The starting design is a 63-residue minibinder whose two helices, joined by a loop, lie against a largely helical surface of the target, a dinitrogenase iron-molybdenum cofactor biosynthesis domain-containing protein from Ignavibacteria. Every structure and every effect on binding described here is computed, not measured.

Target sequence: MTIALAVETDSFDSELSDVFGRCKYLLIYNSEDQSEKIIPNPFAAAFDGAGIQTSQLLIENNCDVLIVSKIGNQALIFLESVGIKVYKSNKDKAQSVIELFNKGKLEEMNFPNDLKRGRRKRYRNRGKF

Starting binder sequence: MKEEIEKLMKIVRALFKRIAELIEELKEDGENEENIIEIIEFLIRTIKRYIKEIKELEKELEQ

The two are predicted to dock like this:
């Protein structure tokens, strides 16, 4: 299983980023051999569409799972549609988050099929992704 | 290269399936119609991008 974490530094003890699409780095962990790598996210400063562009890095790296603190609806529905599972974690060090995931302590995020009228007014603020 | 094209085609088919699901949601939830249409529009733009990439890869295979 290949697990991606959105992180802020190029260190294996980095904390999770606040929002997925603009994370500075992706930490990619393979649970079969416990190998890790960190890749920079070239889309962190993108004017628009950063969440989708960052999502494509996950596909290119054969990721099965993404662990994030926050993620935009467009990125979430895209990842769900292409079969990448998304889990929510509080901001913490990446290694602690991996341990919680391995213990089954993180909740999976799902894009709701019956979209409820949002209090966040996301359609007026496209830049929140 | 042929494997990459098939991978991209799987993504395109998955996105079309998601659009079909969202269209069913339009029939049931008129209050969220604008939000659902915006998501469908986004998925269509994404599909167009993948189709363009597939066509470019197919052109390379013909060489």
């Amino acid at each position: 299983m290949t697990i991606a974490l959105a992180v802020e530094t190029d260190s294996f003890d980095s904390e999770l980023s606040d929002v997925f699409g603009r994370c500075k780095y992706l930490l990619i962990y393979n649970s079969e051999d416990q190998s890790e790598k960190i890749i920079p996210n070239p889309f962190a400063a993108a004017f628009d569409g950063a969440g989708i562009q960052t999502s494509q890095l996950l596909i290119e790296n054969n990721c099965d799972v993404l662990i994030v603190s926050k993620i935009g609806n467009q990125a979430l529905i895209f990842l769900e549609s292409v079969g990448i599972k998304v889990y929510k974690s509080n901001k913490d060090k990446a290694q602690s988050v991996i341990e919680l995931f391995n213990k089954g302590k993180l909740e999976e995020m799902n894009f709701p099929n019956d979209l409820k009228r949002g209090r966040r007014k996301r359609y007026r603020n496209r830049g929140k992704f | 290269m042929k494997e990459e094209i098939e991978k991209l085609m799987k993504i395109v088919r998955a996105l079309f399936k998601r659009i079909a699901e969202l269209i069913e949601e339009l029939k049931e939830d008129g209050e969220n119609e604008e939000n659902i249409i915006e998501i469908i529009e986004f998925l269509i733009r994404t599909i167009k991008r993948y189709i363009k990439e597939i066509k470019e890869l197919e052109k390379e295979l013909e060489q």

On the binder's first helix, I11 rests against target I59 and V82, L15 meets target F78, and R18 forms a salt bridge with target E80. On the second, I36 and I39 cover target L115, while F42, T46 and Y50 gather around target F78. Binder R49 and Y50 both hydrogen-bond to target Q56. All mutations are in the binder, and each variant is built from the best design so far and compared with it.

What happens with E to L at position 25 together with I to Y at position 39? E25 lies against target N113, and I39 against target I77, F111 and L115.

Result: The variant ranks better, and both mutations are kept. L25 meets target P112 and K116, while Y39 hydrogen-bonds to target N73 and touches Q74 and F111. Binder N32 loses its bond to the target backbone. Tyrosine may suit this partly polar patch, though either mutation could be responsible.

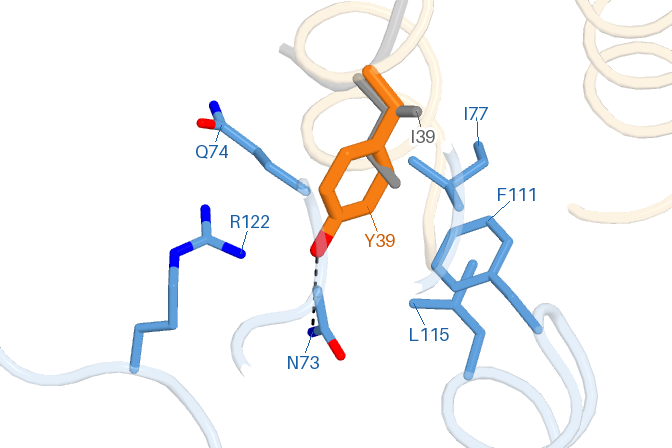
I to Y at position 39, with the old side chain in gray, the new one in orange, and target residues including N73, Q74 and F111 in blue. In every panel, a dashed line is a polar contact in that particular model; the text counts only contacts that most of the models share.

What does I to H at position 11 do? The isoleucine sits against target I59 and V82.

Result: The modelled interaction gets weaker, so I11 stays. The variant cannot be placed reliably on the target. A polar histidine ring is probably a poor partner for these two aliphatic side chains.

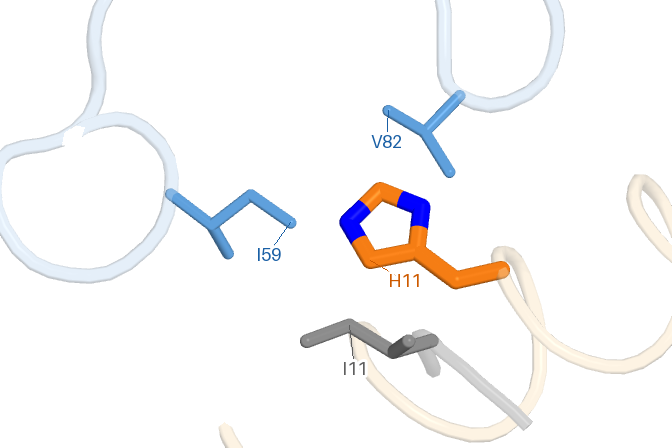
I to H at position 11, beside target I59 and V82.

How does L to V at position 43 fare? This second-helix leucine only grazes target I77.

Result: It ranks worse, with no dependable binding pose, and is dropped. So light a contact explains little. Valine is shorter and less favorable in helices, so the cost may lie within the binder itself.

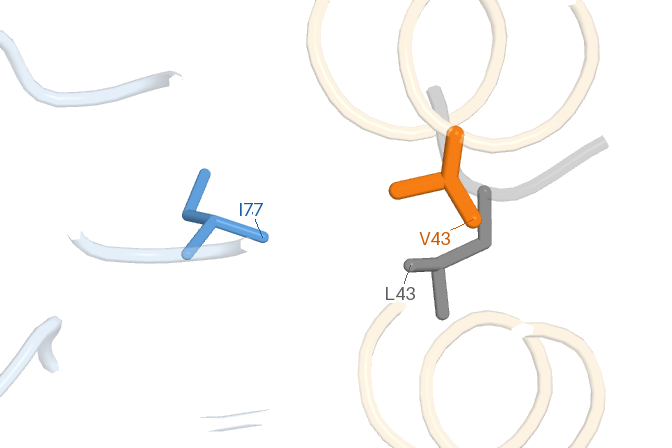
L to V at position 43, near target I77.

A14, on the first helix, just brushes target S81. What follows from A to Y at position 14?

Result: The variant ranks far worse and is set aside. Its placement is uncertain, but a plausible reason is that the helix passes too close to the target here to accommodate a large ring.

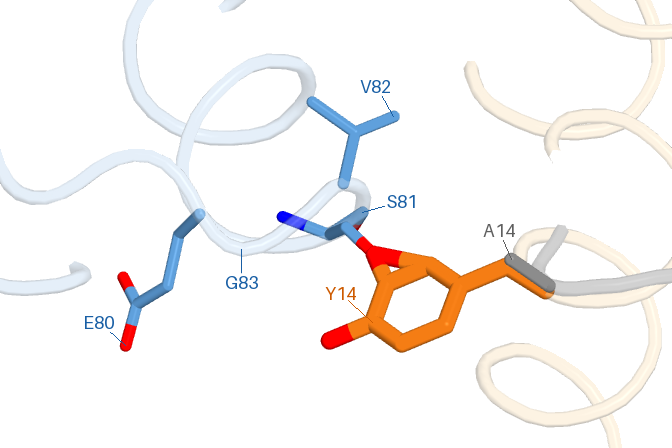
A to Y at position 14, with target E80, S81, V82 and G83.

What about N to D at position 35 with F to R at position 42, both on the second helix? N35 hardly reaches target L115, whereas F42 sits among target I52, Q74, I77 and F78.

Result: The modelled interaction gets much weaker, and neither mutation is kept. No trustworthy pose emerges. Burying a charged arginine in a mostly hydrophobic patch is a likely cost, although the aspartate may also contribute.

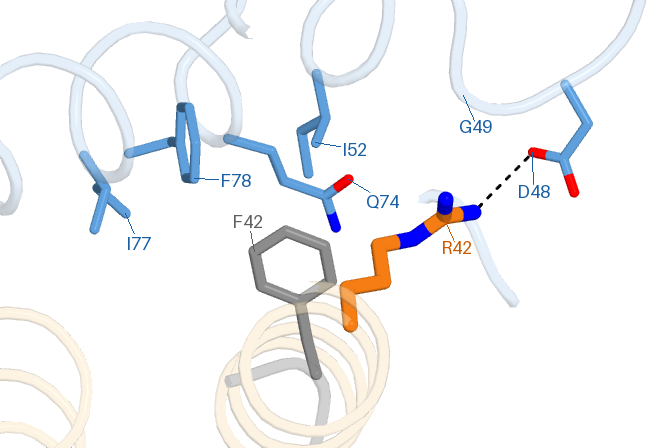
F to R at position 42, with target residues including I52, Q74, I77 and F78.

On the first helix, L15 contacts target F78, and L25 contacts target P112 and K116. What comes of L to Y at position 15 plus L to A at position 25?

Result: This pair ranks far worse, so both leucines remain. The binder finds no convincing position. Tyrosine may crowd its site and alanine may leave a gap, but the two effects cannot be separated.

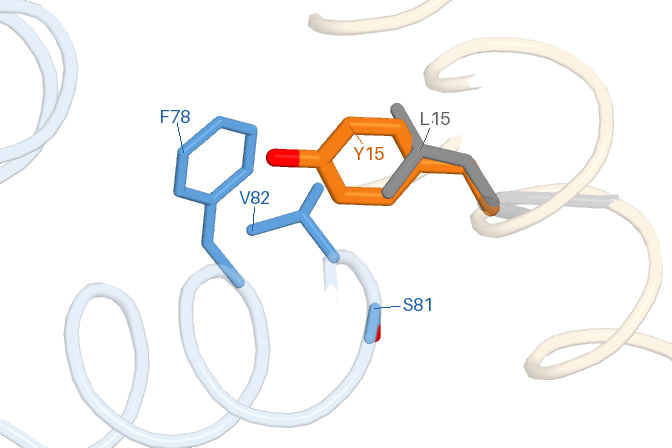
L to Y at position 15, overlaid on the earlier design's pose, with target F78, S81 and V82.

What is the effect of L to V at position 22? This first-helix leucine leans on target I77.

Result: The modelled interaction becomes far weaker, and the mutation is discarded. There is no reliable pose to inspect, but valine may be too short to reach the target, and its branching near the backbone may strain the helix.

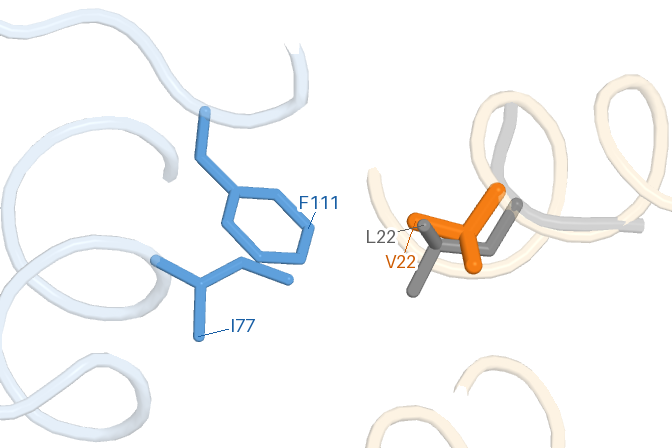
L to V at position 22, overlaid on the earlier design's pose, with target I77 and F111.

How does the design respond to F to M at position 42? The phenylalanine touches target I52, Q74, I77 and F78.

Result: The variant ranks better and becomes the best design so far. The binder shifts, leaving M42 against target I52 and Q74, and target I77 now meets binder Y39 instead of L22. A flexible side chain that is still hydrophobic may let the helices settle more comfortably.

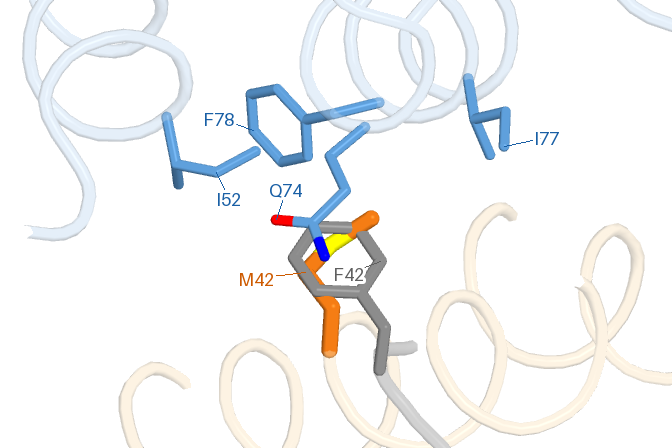
F to M at position 42, among target I52, Q74, I77 and F78.

L22 now only skims target F111, and T46, on the second helix, rests on target F78. What do L to F at position 22 and T to N at position 46 do together?

Result: The modelled interaction gets stronger, and both carry forward. F22 lies against target I77 and F111. N46 keeps the contact with target F78 and adds a hydrogen bond to target Q56, while binder M42 now reaches target I77 and F78. Fuller packing, the new bond or both could account for the gain.

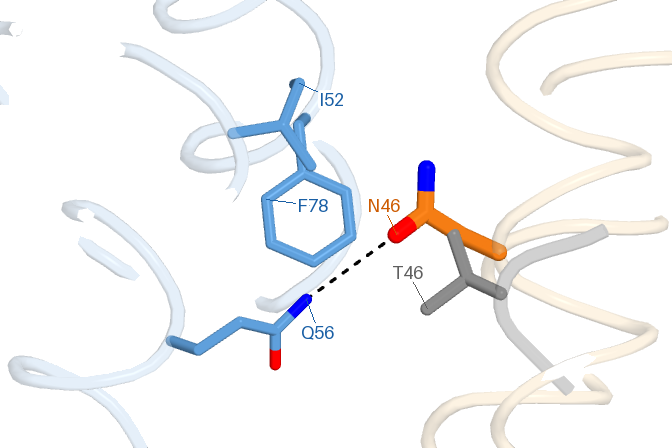
T to N at position 46, with target I52, Q56 and F78.

What happens with A to G at position 14 and E to V at position 31? A14 lightly touches target S81, and E31, in the loop, makes a glancing contact with target K121.

Result: The variant ranks better, and both mutations are adopted. The pose moves, and the backbone of V31 hydrogen-bonds to target R117, while G14 still only grazes target S81. Binder L15 gains target V82, and R18 trades its salt bridge with target E80 for a hydrogen bond to target S81. Binder N46 loses its bond to target Q56, and Y39 leaves target F111. The benefit may come from reseating the loop, but neither mutation is tested alone.

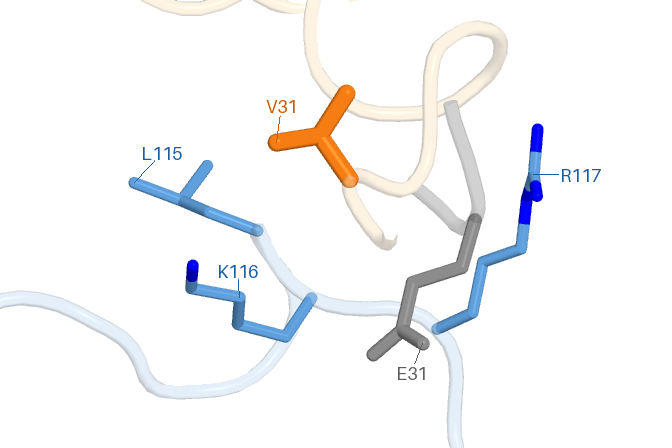
E to V at position 31, with the old binder overlaid on the new pose, beside target L115, K116 and R117.

R18 now hydrogen-bonds to target S81 and lies along target F111. What does R to Y at position 18 bring?

Result: The modelled interaction is much weaker, so arginine stays. Y18 hydrogen-bonds to target E80 and touches S81, but binder G30, N32 and N35 lose their bonds to the target backbone at R117, L115 and D114. The rigid ring may disturb the seating of the distant loop, and losing the positive charge may matter too.

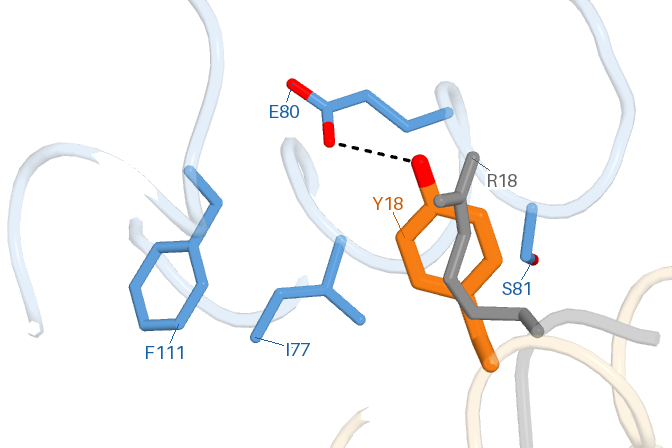
R to Y at position 18, with target I77, E80, S81 and F111.

How do E to G at position 33 and L to I at position 43 fare on the second helix? E33 forms a salt bridge with target R117, while L43 brushes target I77 and S81.

Result: They rank far worse and are not kept. G33 has no lasting target contact, I43 scarcely meets target I77, and the backbone bond between binder G30 and target R117 disappears. A looser hold on that arginine is the likely cause, though isoleucine may share valine's drawback at position 43.

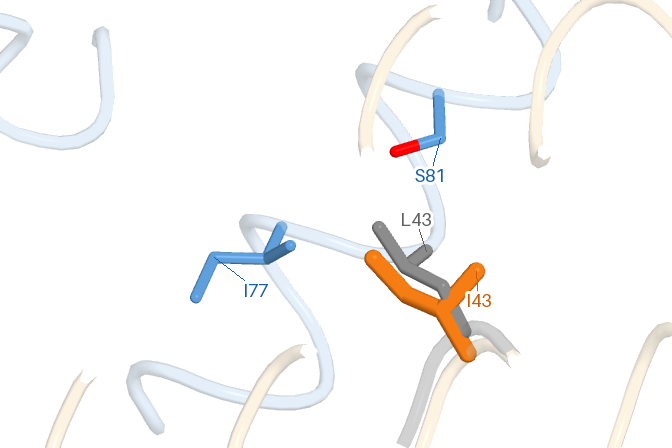
L to I at position 43, near target I77 and S81.

What if I to H at position 11 is combined with R to Y at position 18? I11 contacts target I59 and V82, and R18 contacts target S81 and F111.

Result: The combination ranks far worse and is dropped, with no credible pose. Each mutation is unfavorable alone, and nothing suggests that one compensates for the other.

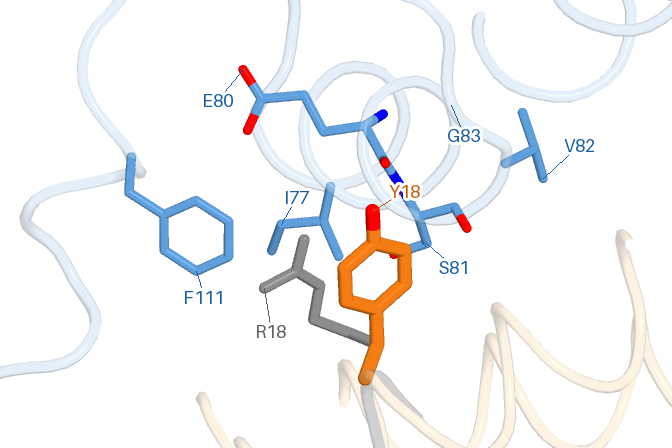
R to Y at position 18, overlaid on the earlier design's pose, with target residues including E80, S81 and F111.

Does K to R at position 17 alter the picture? This first-helix lysine has no persistent contact with the target.

Result: The ranking is essentially unchanged, and K17 is retained. Arginine does not engage the target either, which probably explains why exchanging one positive residue for another matters so little.

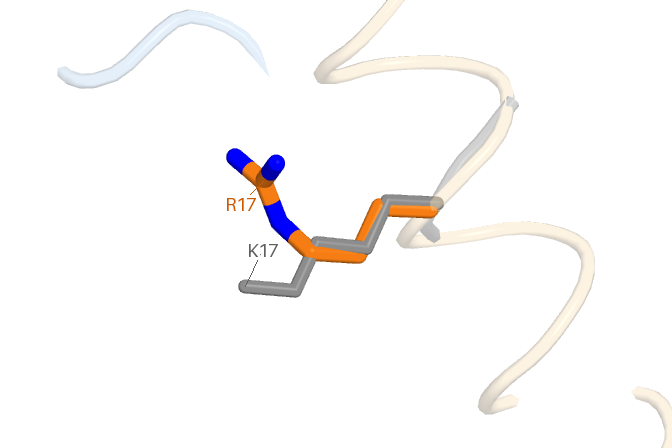
K to R at position 17, with no target residue close enough to be drawn.

What follows from R to Y at position 18 with E to S at position 38? R18 engages target S81 and F111, and E38, on the second helix, just reaches target Q74.

Result: The modelled interaction gets far weaker, and both are discarded. Y18 hydrogen-bonds to target E80 and touches I77 and S81, while S38 makes no stable contact. Binder I11, Y39 and M42 lose target V82, D114 and I52, respectively. Given its effect alone, tyrosine is the likelier cause.

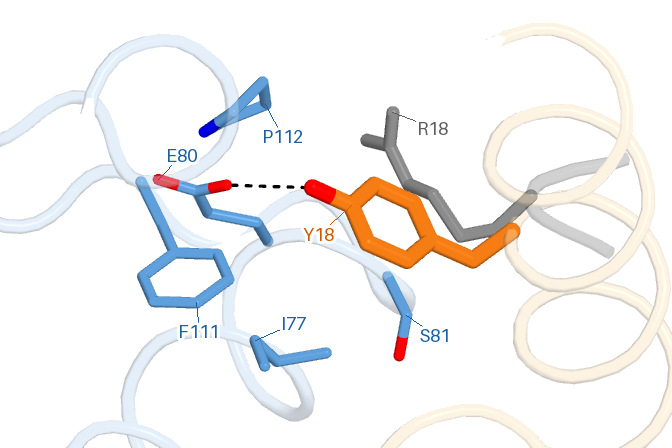
R to Y at position 18, with target I77, E80, S81, F111 and P112.

N35 hydrogen-bonds to the backbone of target D114. What does N to E at position 35 do?

Result: The variant ranks about the same, so N35 stays. E35 only skims target N73 and L115, and binder Y39 loses its bond to target D114 but regains F111. Binder R18 swaps its bond to target S81 for the salt bridge with target E80. The gains and losses appear to cancel.

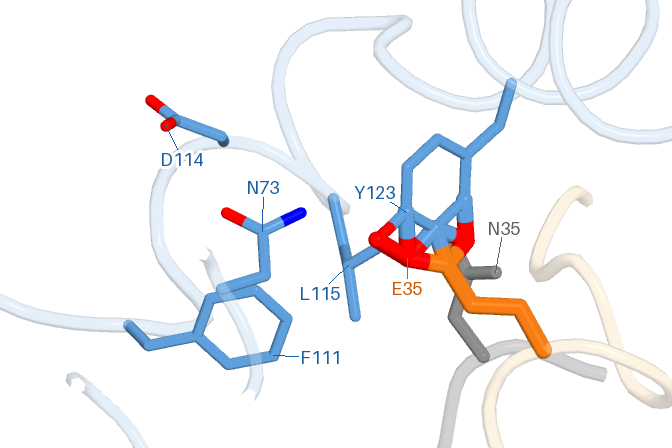
N to E at position 35, with target residues including N73, D114 and L115.

How does K to G at position 7 fare alongside L to F at position 15? K7, on the first helix, hydrogen-bonds to target N62 and the backbone of target I59, while L15 rests on target F78 and V82.

Result: The pair ranks worse and is left behind. G7 loses hold of the target. F15 keeps the leucine's partners and adds target S81, but binder R18 and M42 give up some contacts. The missing lysine bonds and the bulkier ring are both plausible costs.

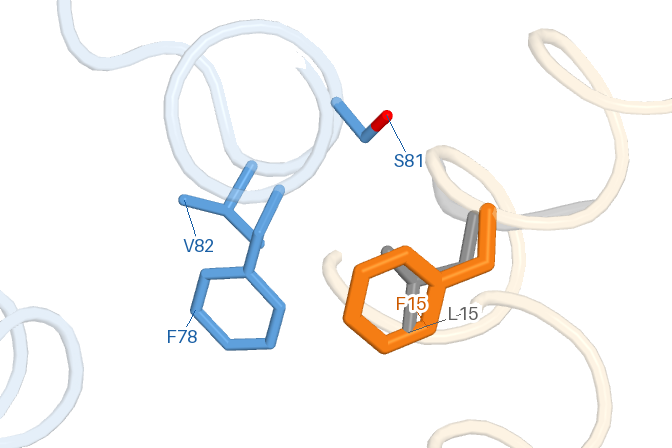
L to F at position 15, with target F78, S81 and V82.

What about L to M at position 15, where the leucine sits against target F78 and V82?

Result: The modelled interaction gets weaker, and leucine is kept. Methionine touches the same target residues, so the contacts do not explain the difference. Leucine's branched shape may simply fit better.

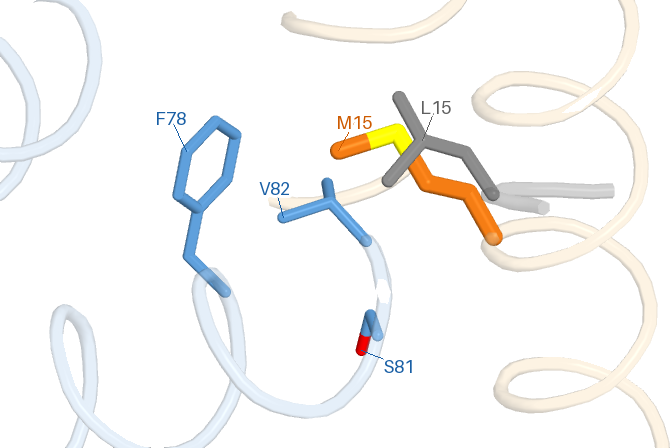
L to M at position 15, with target F78, S81 and V82.

What happens when L to M at position 15 joins R to Y at position 18? L15 meets target F78 and V82, and R18 meets target S81 and F111.

Result: The variant ranks far worse, and neither mutation is adopted. Both new side chains keep those neighbors, but Y18 makes no hydrogen bond to target S81. As with the single mutations, touching the same residues seems insufficient when shape or charge changes.

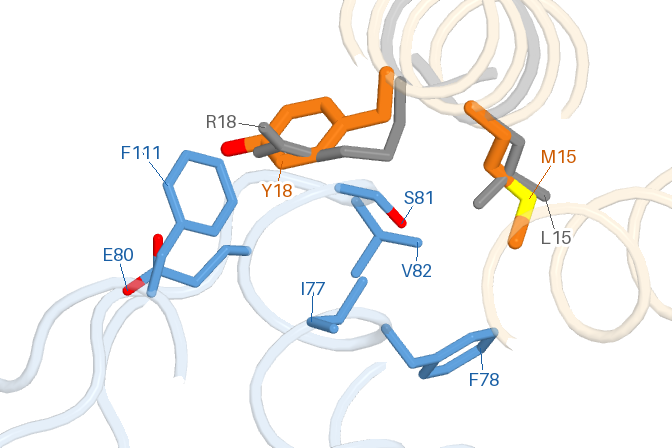
R to Y at position 18 and L to M at position 15, with target residues including F78, S81, V82 and F111.

The best design overall carries G14, F22, L25, V31, Y39, M42 and N46. It ranks far better than the start, and its interface is predicted with confidence.

Final binder sequence: MKEEIEKLMKIVRGLFKRIAEFIELLKEDGVNEENIIEYIEMLIRNIKRYIKEIKELEKELEQ

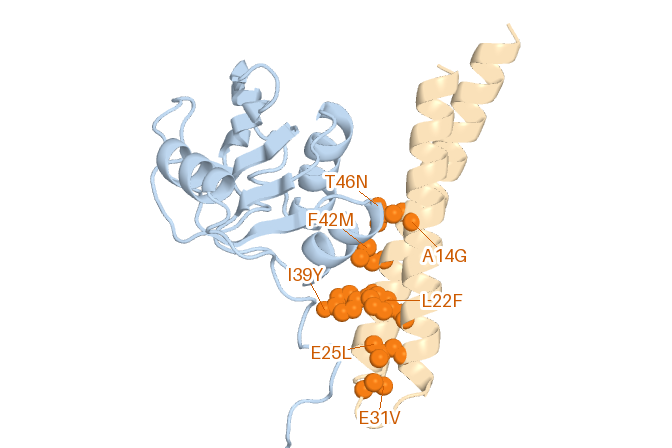
The whole final complex, with the target in pale blue, the binder in pale orange, and the side chains that differ from the start as orange spheres.

The predictions favor a binder that covers the target's hydrophobic patch of I52, I59, I77, F78 and V82 with closely fitting nonpolar side chains. Single mutations support isoleucine over histidine at binder position 11, leucine over methionine at 15, and methionine over phenylalanine at 42. Phenylalanine at 22, leucine at 25, tyrosine at 39 and asparagine at 46 extend the interface, though each arrives as part of a pair. Position 14 appears to need a small residue, and position 43 does best as leucine.

Around that center, the favored design makes polar contacts: binder K7 with target N62, binder R18 with target S81, and binder R49 and Y50 with target Q56. Its loop forms backbone hydrogen bonds with target L115 and R117, supported by a salt bridge from binder E33. Positions 17 and 35 tolerate the polar replacements tried.

The predictions argue against tyrosine at 14 or 18 and valine at 22 or 43. With less certainty, because the mutations come in pairs, they also disfavor arginine at 42, an aromatic ring at 15, and glycine at 7 or 33.